# Reading a minibinder's interface with a HEPN domain protein

The target is a RiboL-PSP-HEPN domain-containing protein from Mycobacteriales, and its sequence here may cover just one domain. The site is a mostly helical surface that mixes hydrophobic, polar and charged side chains.

Target sequence: MTGPVRSLYEDYRGLVEDLKDRSPSGLAALNRTYHKVILVAAASSLENQVKRVIESMFREHGRDELSFFVADRVMSRGYHQLFDWNNEKAKILFSSFGPGCAKLFEQTLKNDNEFNKEHFAFMRLGKLRNMLVHRDYATYALDETPDELYELYRLAVLFPGRFEGIIFTSTPDTK

The binder is an 81-residue minibinder that starts without a reliably modelled position on the target.

Starting sequence: MDVVELLDLFRAVLQRLVDAKYRGNSLDFRLSDFLGDDDDDGEDFDFDFGGGDDDEEFVESIVDIRRGFVKPIRKVLKEQS

Predicted complex (target, then binder):
């Protein structure tokens, strides 16, 4: 299924093919810009996905009124506070749901290699986006290529789908 | 307009879009990293569950701007070949 980030990336690949061997200066100009395009699109798409997933969890495991409160007071103004972007750790999100959730998160991070990759990719993109936004966008030297950023996005997009299983559907025995 | 000029214009337009999102929002973003942003100022509560929020519109704006440049770039390349 085609999403907007995938569409932007597929167009990047098409432009690379169109420009290679025909316009090296055009390819260079493309590559000066497109990595930032992919990054901001990916980070904004992930933010929207996390908002929808969390609001849906409160609706599905509670009531519409809880989802409304979370959307208004938590997600609309506090999304970025849910994560430790500097240390690239999502633990504080799960700790907000209690120590059992935090412990299950750590266990899943150790025991599930795919979860580990998804978590890293998600946190990396969010950190990169915060660095870009907090510095001068025009002059910030983003080292990652569009290919590398899209590869991170493909993994990161799977991370929000893990939330419900950690937060609501199982509470492990506290160990 | 040649390919390099088109791509530099694309970069400039995207820079303005990002600055509008995050500079208007970057003052709000500095405050709102921990307090929220100005698109949640009580404008109707976005509880419709089927729609996105301003992040979805932002991404769609990037897609729309990109479509505006891909076609002209390919046209210039076709004329050169």
């Amino acid at each position: 299924m085609t999403g907007p980030v995938r569409s932007l990336y597929e167009d990047y690949r098409g432009l690379v093919e169109d420009l290679k061997d025909r316009s090296p200066s055009g390819l260079a100009a493309l590559n000066r810009t497109y990595h930032k395009v992919i990054l901001v699109a990916a980070a904004s798409s992930l933010e929207n996905q996390v908002k929808r997933v969390i609001e849906s969890m409160f609706r599905e495991h509670g009531r519409d009124e809880l989802s409304f409160f979370v959307a208004d007071r938590v997600m609309s103004r506090g999304y970025h506070q849910l994560f430790d972007w500097n240390n690239e750790k999502a633990k504080i999100l799960f700790s907000s749901f209690g120590p059992g959730c935090a412990k299950l998160f750590e266990q899943t991070l150790k025991n599930d290699n795919e979860f580990n990759k998804e978590h890293f990719a998600f946190m990396r993109l969010g950190k990169l986006r915060n660095m870009l936004v907090h510095r001068d966008y025009a002059t910030y030297a983003l080292d990652e290529t569009p290919d590398e950023l899209y590869e991170l996005y493909r993994l990161a997009v799977l991370f929000p789908g893990r939330f419900e299983g950690i937060i609501f559907t199982s509470t492990p025995d506290t160990k | 307009m040649d390919v390099v000029e088109l791509l530099d214009l694309f970069r400039a337009v995207l820079q303005r879009l990002v600055d509008a999102k995050y500079r208007g929002n970057s003052l709000d973003f500095r405050l709102s990293d921990f307090l929220g942003d100005d698109d949640d100022d009580g404008e109707d509560f976005d509880f419709d569950f089927g729609g996105g929020d301003d992040d979805e519109e932002f991404v769609e704006s990037i897609v729309d701007i990109r479509r505006g440049f891909v076609k002209p770039i390919r046209k210039v390349l076709k004329e050169q070949s």

All structures and binding effects here are computed, not measured, and may be mistaken. Each design adds mutations to the working design, meaning the best one so far, and is compared with it.

## Design 1

If the binder carries L7V/F34Q/V59G, does it bind more strongly?

Prediction: No, more weakly. These mutations remove hydrophobic bulk from helices 1, 2 and 3, and glycine tends to loosen a helix. Neither version settles on the target, so contacts cannot explain the loss.

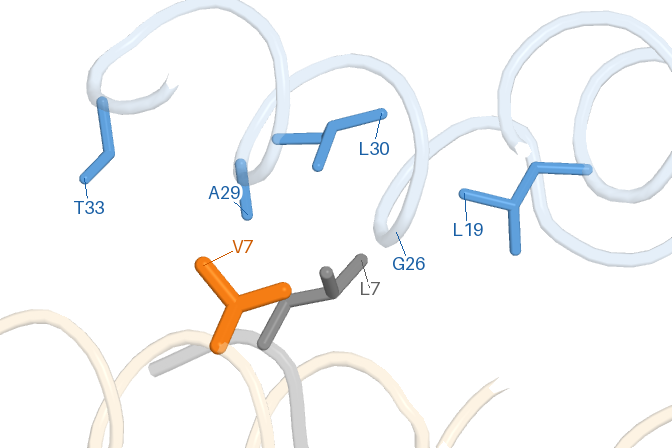
Binder mutation L7V, with the old side chain gray, the new one orange, and target residues including Gly26, Ala29 and Leu30 blue. Throughout, dashed lines are the polar contacts of just the one model drawn; the text counts only contacts that most of the models share.

## Design 2

Assume L35T/L77F is introduced. Does binding drop?

Prediction: Yes, it drops. One binder leucine, in helix 2, becomes small and polar, while another, in helix 3, becomes aromatic. There is still no dependable interface to interpret.

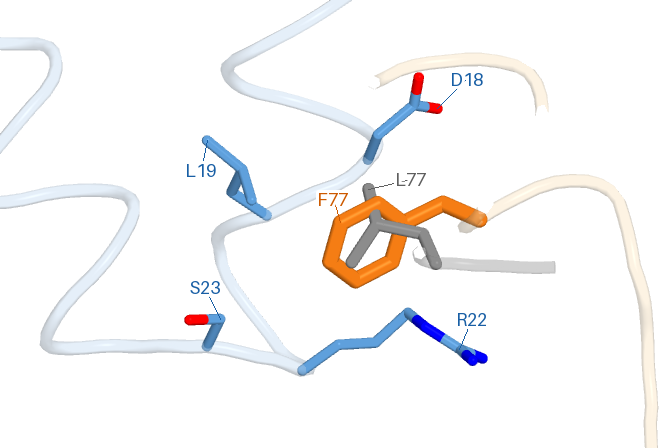
L77F beside target Asp18, Leu19, Arg22 and Ser23.

## Design 3

Does F10L/F34H/R74P make the binder stickier?

Prediction: No, less sticky. Two phenylalanines are replaced, and proline may disrupt helix 3, though the placement is too uncertain to tell. The starting sequence remains the working design.

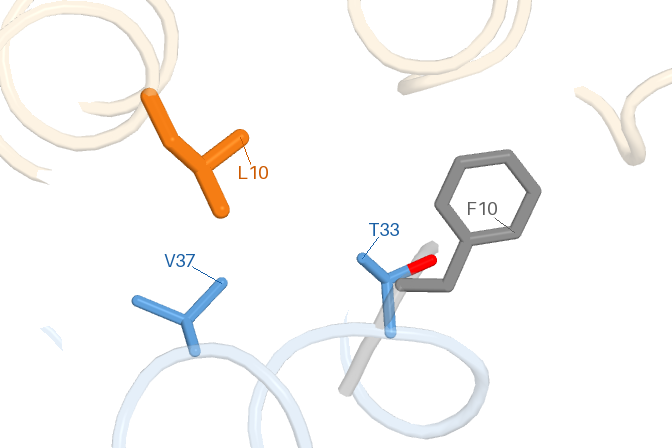
F10L near target Thr33 and Val37, with the old binder superposed on the new pose.

## Design 4

With D55N/R67K, does binding get stronger?

Prediction: Yes, stronger, and the binder now takes a well-defined position. In helix 3, binder Asn55 lies against target Ser44 and hydrogen-bonds to Glu47, while binder Lys67 makes no lasting contact. An aspartate so near Glu47 would plausibly be repelled, whereas a neutral amide can donate a hydrogen bond. That points to position 55, though neither mutation is tested alone. Both enter the working design.

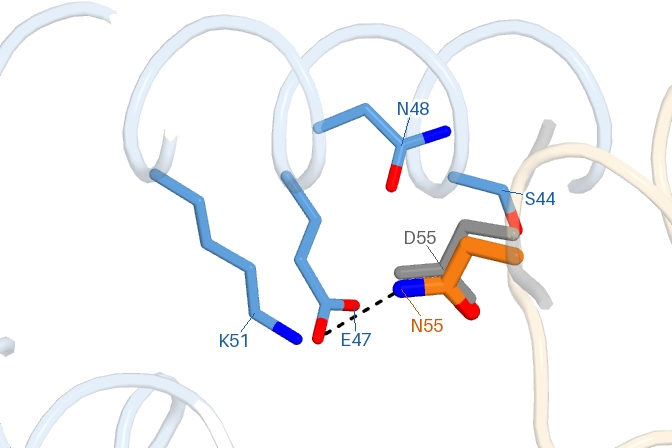
D55N among target Ser44, Glu47, Asn48 and Lys51.

## Design 5

Suppose we introduce V3Y/Q15M. Does binding fall?

Prediction: Yes, sharply. In helix 1 of the working design, Val3 grazes target Leu19 and Gly26, and Gln15 rests on target Tyr137 and Ala138. The mutant loses its defined position. A tyrosine may be too large at position 3, but its effect cannot be separated from the methionine's.

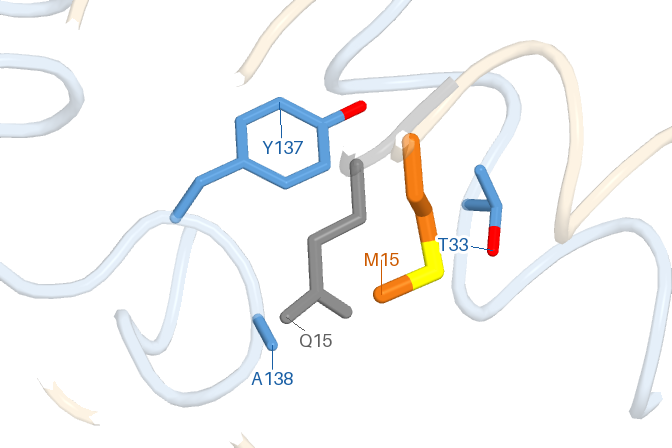
Q15M beside target Thr33, Tyr137 and Ala138.

## Design 6

Is the binder stickier with L7I/R74I?

Prediction: No, less sticky, and its placement becomes uncertain. Binder Leu7 normally lies over target Gly26, Ala29 and Leu30, and binder Arg74 forms a salt bridge with target Asp18. Isoleucine cannot supply that charge, and its branching near the backbone may also fit position 7 poorly.

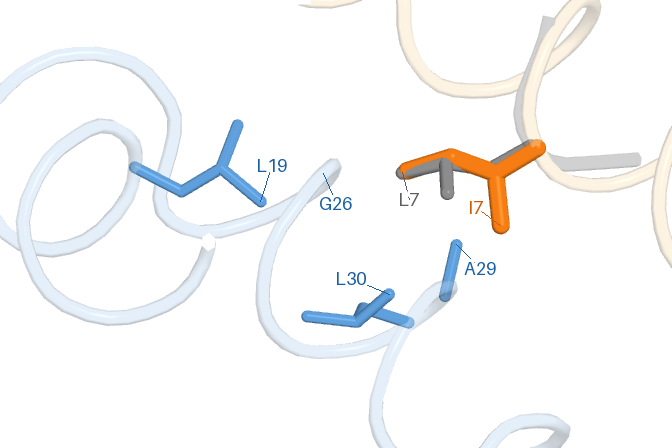
L7I beside target Leu19, Gly26, Ala29 and Leu30.

## Design 7

If the binder carries Y22E/F47L/F58L, does it hold on more strongly?

Prediction: No, binding stays about the same. Binder Tyr22 leans on target Arg129 and Val133. Glutamate keeps the Val133 contact and adds a salt bridge to Arg129, but binder Lys21 now sits near that same positive charge. Leu58 touches target Val40 as Phe58 does, and position 47 stays clear of the target. Gains and losses may cancel, and the working design is unchanged.

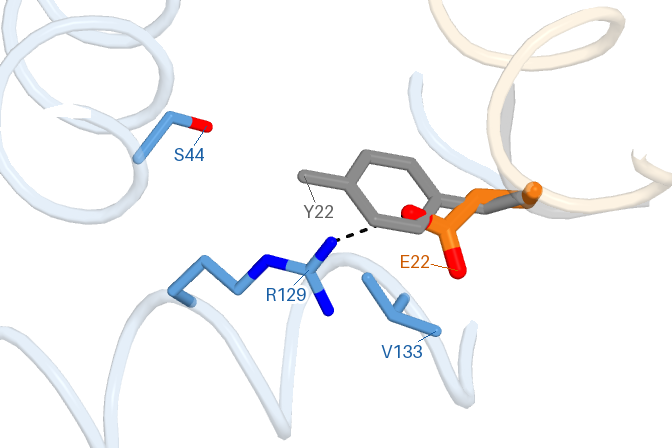
Y22E with target Arg129 and Val133.

## Design 8

Assume R11K/L77F is introduced. Does binding weaken?

Prediction: Yes, it weakens, and no reliable binding geometry remains. In the working design, Arg11 rests on target Thr33, and Leu77 fits against target Asp18 and Leu19. L77F also appears in the weaker design 2, hinting that a rigid ring fits badly here, although it never appears alone.

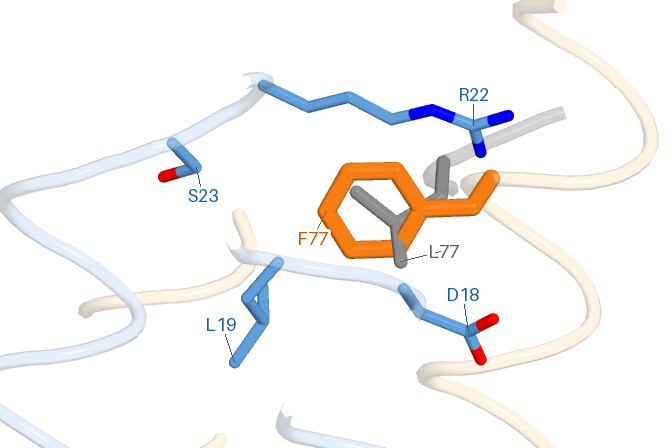
L77F with target Asp18, Leu19, Arg22 and Ser23.

## Design 9

Does V59G/I62T make the binder stickier?

Prediction: No, far less sticky. Binder Val59 covers target Pro4 and Ser44, and binder Ile62 covers Leu8 and Ala41. Glycine removes one side chain, and threonine puts a hydroxyl into a greasy contact. Together they probably strip helix 3 of much of its hydrophobic grip, and the model no longer places the binder with confidence.

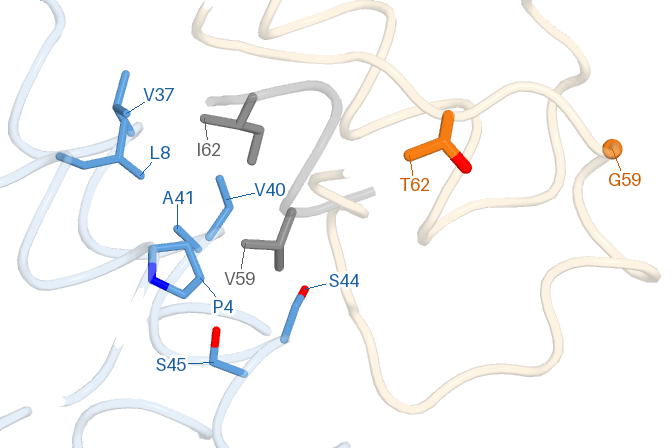
I62T and V59G overlaid on the earlier design's pose, near target Pro4, Leu8, Ala41 and Ser44.

## Design 10

Would D8I/V63A strengthen binding?

Prediction: No, it weakens instead, and the interface becomes ill-defined. Binder Asp8 pairs with target Arg32, while binder Val63 nestles against Pro4 and Leu8. Isoleucine cannot make the salt bridge, and alanine has less reach than valine. Either loss could be responsible.

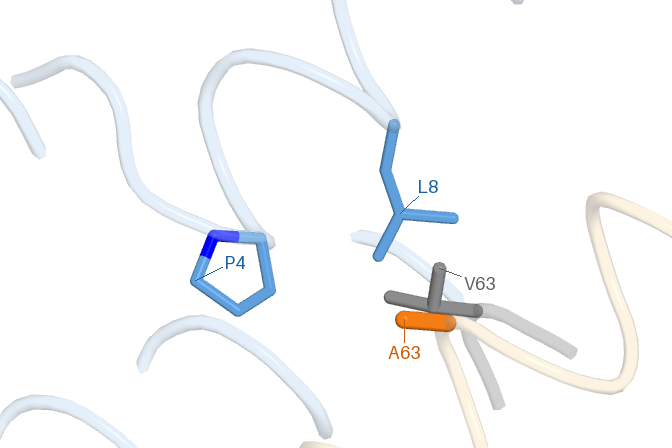
V63A beside target Pro4 and Leu8.

## Design 11

Suppose we make R11N/Y22E. Does binding drop?

Prediction: No, it rises. Binder Asn11 keeps the arginine's contact with target Thr33. Binder Glu22 again turns the tyrosine's contact with Arg129 into a salt bridge and still touches Val133. Both mutations make helix 1 less positive or more negative, which may suit nearby target arginines and lysines. Y22E brings no net gain in design 7, so the bridge cannot simply take the credit. The pair is carried forward.

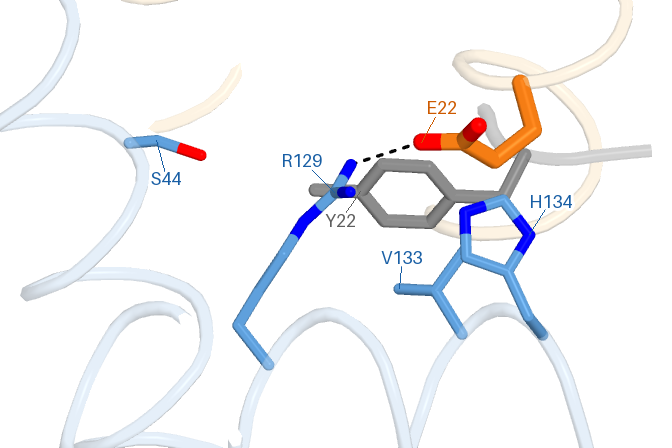
Y22E near target Arg129, Val133 and His134.

## Design 12

Is the binder stickier with V18A/K78R?

Prediction: No, less sticky. Binder Val18 presses on target Tyr137, and alanine no longer reaches it. Binder Arg78 only brushes target Arg22, where the lysine makes no regular contact, and binder Asn55 stops resting on Ser44. Lost hydrophobic contact is a likely cause, though bringing two arginines together may contribute.

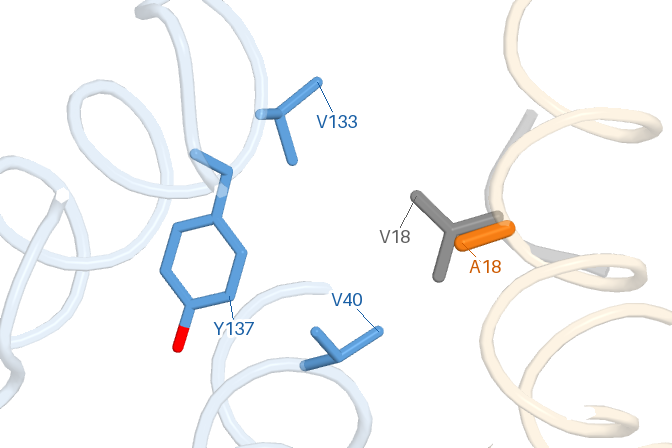
V18A with target Val40, Val133 and Tyr137.

## Design 13

If the binder carries L7F/D53E, does binding strengthen?

Prediction: No, it stays about level. Binder Phe7 keeps the leucine's contacts with target Ala29 and Leu30, exchanging Gly26 for Leu19. In a binder loop, Asp53 only skims target Lys51 and Ser76, whereas the longer Glu53 reaches a salt bridge with target Arg77. Exposed bridges compete with water, which may be why this one brings no evident benefit. Neither mutation is kept.

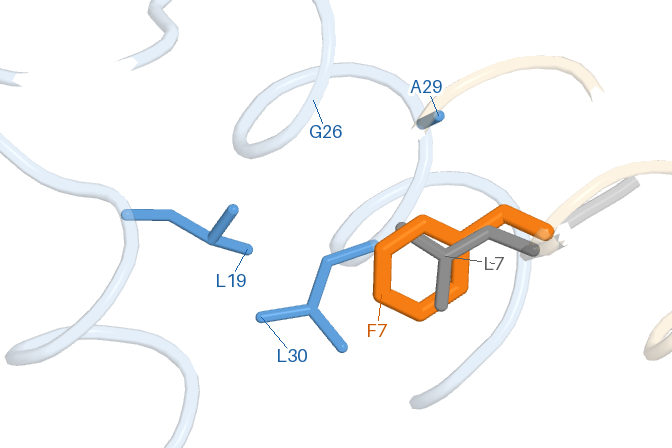
L7F beside target Leu19, Gly26, Ala29 and Leu30.

## Design 14

Assume F10H/Q15A is introduced. Does binding decline?

Prediction: No, it improves. Binder Phe10 sits against target Tyr34 and Val37, which histidine touches only lightly, while binder Ala15 keeps the glutamine's contact with Tyr137. Elsewhere, binder Ile62 gains target Val40, binder Leu77 gains a backbone hydrogen bond with Arg22, and binder Leu14 loses Val37. Smaller side chains may let the helices settle better, but the contacts give no clear answer. Both mutations join the working design.

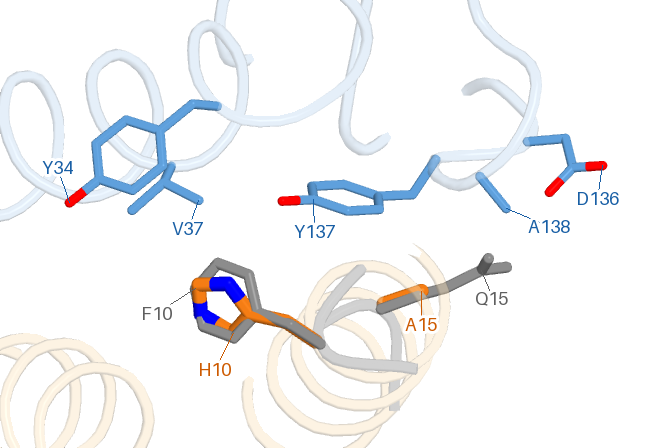
Q15A and F10H with target Tyr34, Val37, Tyr137 and Ala138.

## Design 15

Does V4F/N55H make the binder stickier?

Prediction: No, much less sticky. Binder Phe4 touches target Ser25 and Ala29, just as valine does. Binder Asn55 lies against Ser44, Glu47 and Asn48, and histidine keeps all three partners, hydrogen-bonding to the first two and also reaching Lys51. These contacts do not explain so large a loss, although either ring might strain a close fit.

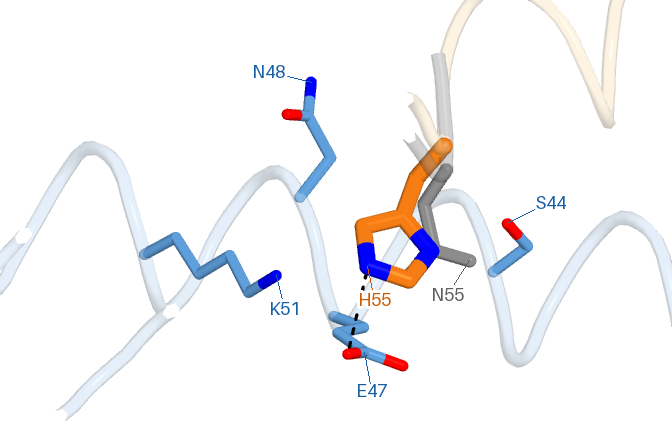
N55H among target Ser44, Glu47, Asn48 and Lys51.

## Design 16

If the binder carries R66T, does it bind more strongly?

Prediction: Yes, more strongly. In helix 3, Arg66 hydrogen-bonds to target Ser7, touches Leu8 and forms a salt bridge with Asp11. Threonine gives up the polar bonds and tucks against Leu8 and Tyr34. Binder Lys67 takes over the bond to Ser7. In helix 1, Asn11 and Ala15 both gain contact with target Ala138, though Glu22 loses Val133.

This lone mutation shows that a salt bridge can be worth surrendering, probably because a compact side chain lets both helices seat better. R66T is carried forward.

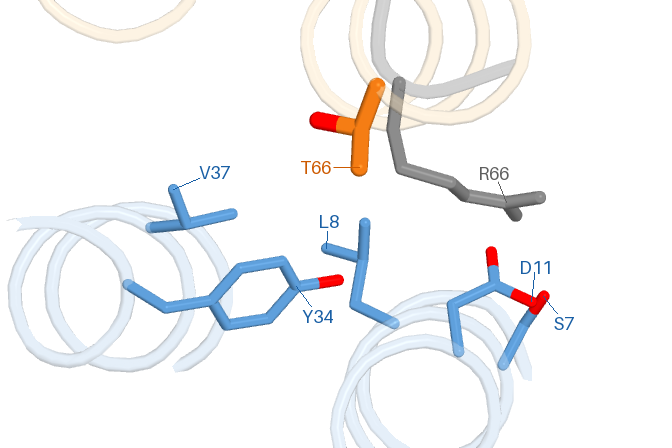
R66T with target Ser7, Leu8, Asp11 and Tyr34.

## Design 17

Suppose we introduce L9Q/F47L/D53A. Does binding drop?

Prediction: No, it rises. These binder positions lie in helix 1, a strand and a loop, and none holds a steady contact with the target before or after. Yet binder Val3 now meets target Leu19, His10 meets Tyr34, and Glu22 regains Val133. The effect is presumably indirect, perhaps through the binder's own fold. All three enter the working design.

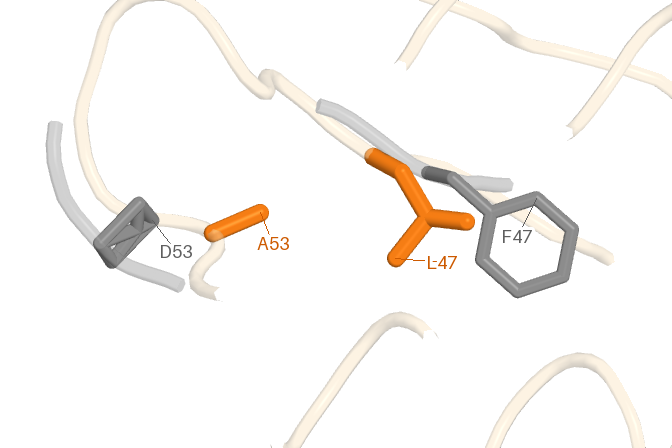
D53A and F47L, with the old binder superposed on the new pose and no target residue close enough to draw.

## Design 18

Is the binder stickier with S61A?

Prediction: No, about equally sticky. Alanine generally favors helices, but position 61 in helix 3 does not engage the target with either side chain. The mutation is not kept.

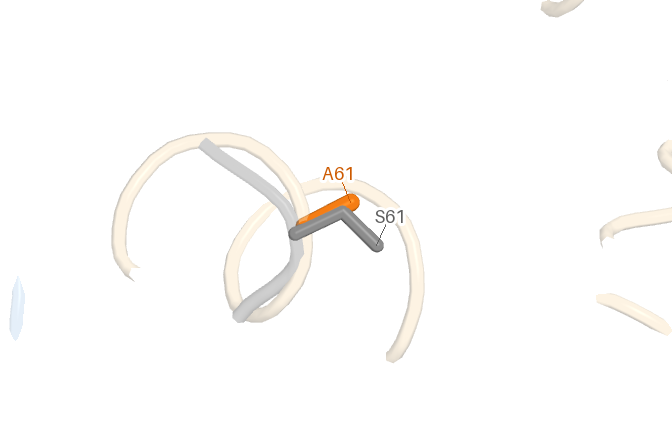
S61A, with no target residue close enough to draw.

## What this target wants

The best overall is design 17, which has a confidently modelled interface and is predicted to bind far better than the start. It carries L9Q/F10H/R11N/Q15A/Y22E/F47L/D53A/D55N/R66T/R67K.

Final sequence: MDVVELLDQHNAVLARLVDAKERGNSLDFRLSDFLGDDDDDGEDFDLDFGGGADNEEFVESIVDITKGFVKPIRKVLKEQS

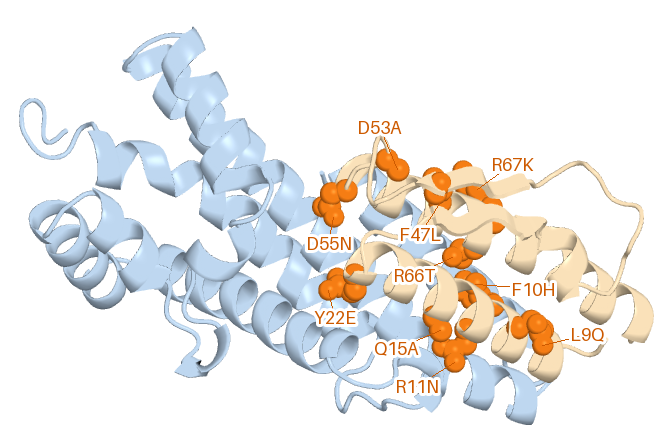
The final complex, with the target pale blue, the binder pale orange and side chains that differ from the start as orange spheres.

The predictions favor two binder helices with closely fitted hydrophobic faces. On helix 1, Val3, Val4 and Leu7 cover the target patch around Leu19, Ala29 and Leu30, while Leu14, a small Ala15 and Val18 gather around Tyr137. On helix 3, Val59, Ile62, Val63 and a compact Thr66 cover the area around target Pro4 and Leu8. Binder Val70, Ile73 and Leu77 extend that face across Leu15 and Leu19.

Around these, the predictions favor matched polar partners. Binder Asp8 and Glu22 face target Arg32 and Arg129, and binder Arg74 faces Asp18. Neutral amides suit binder position 11, which bonds to target Lys36 and the Ala138 backbone, and position 55, which bonds to Asn48 and the Ser44 backbone.

The predictions argue against a long arginine at binder position 66. More tentatively, since these mutations come in combinations, they argue against shrinking the hydrophobic residues at 18, 59, 62 and 63, removing the charges at 8 and 74, restoring the acid at 55, or placing rings at 3, 4, 55 and 77. Here, a close fit appears to count for more than an extra salt bridge.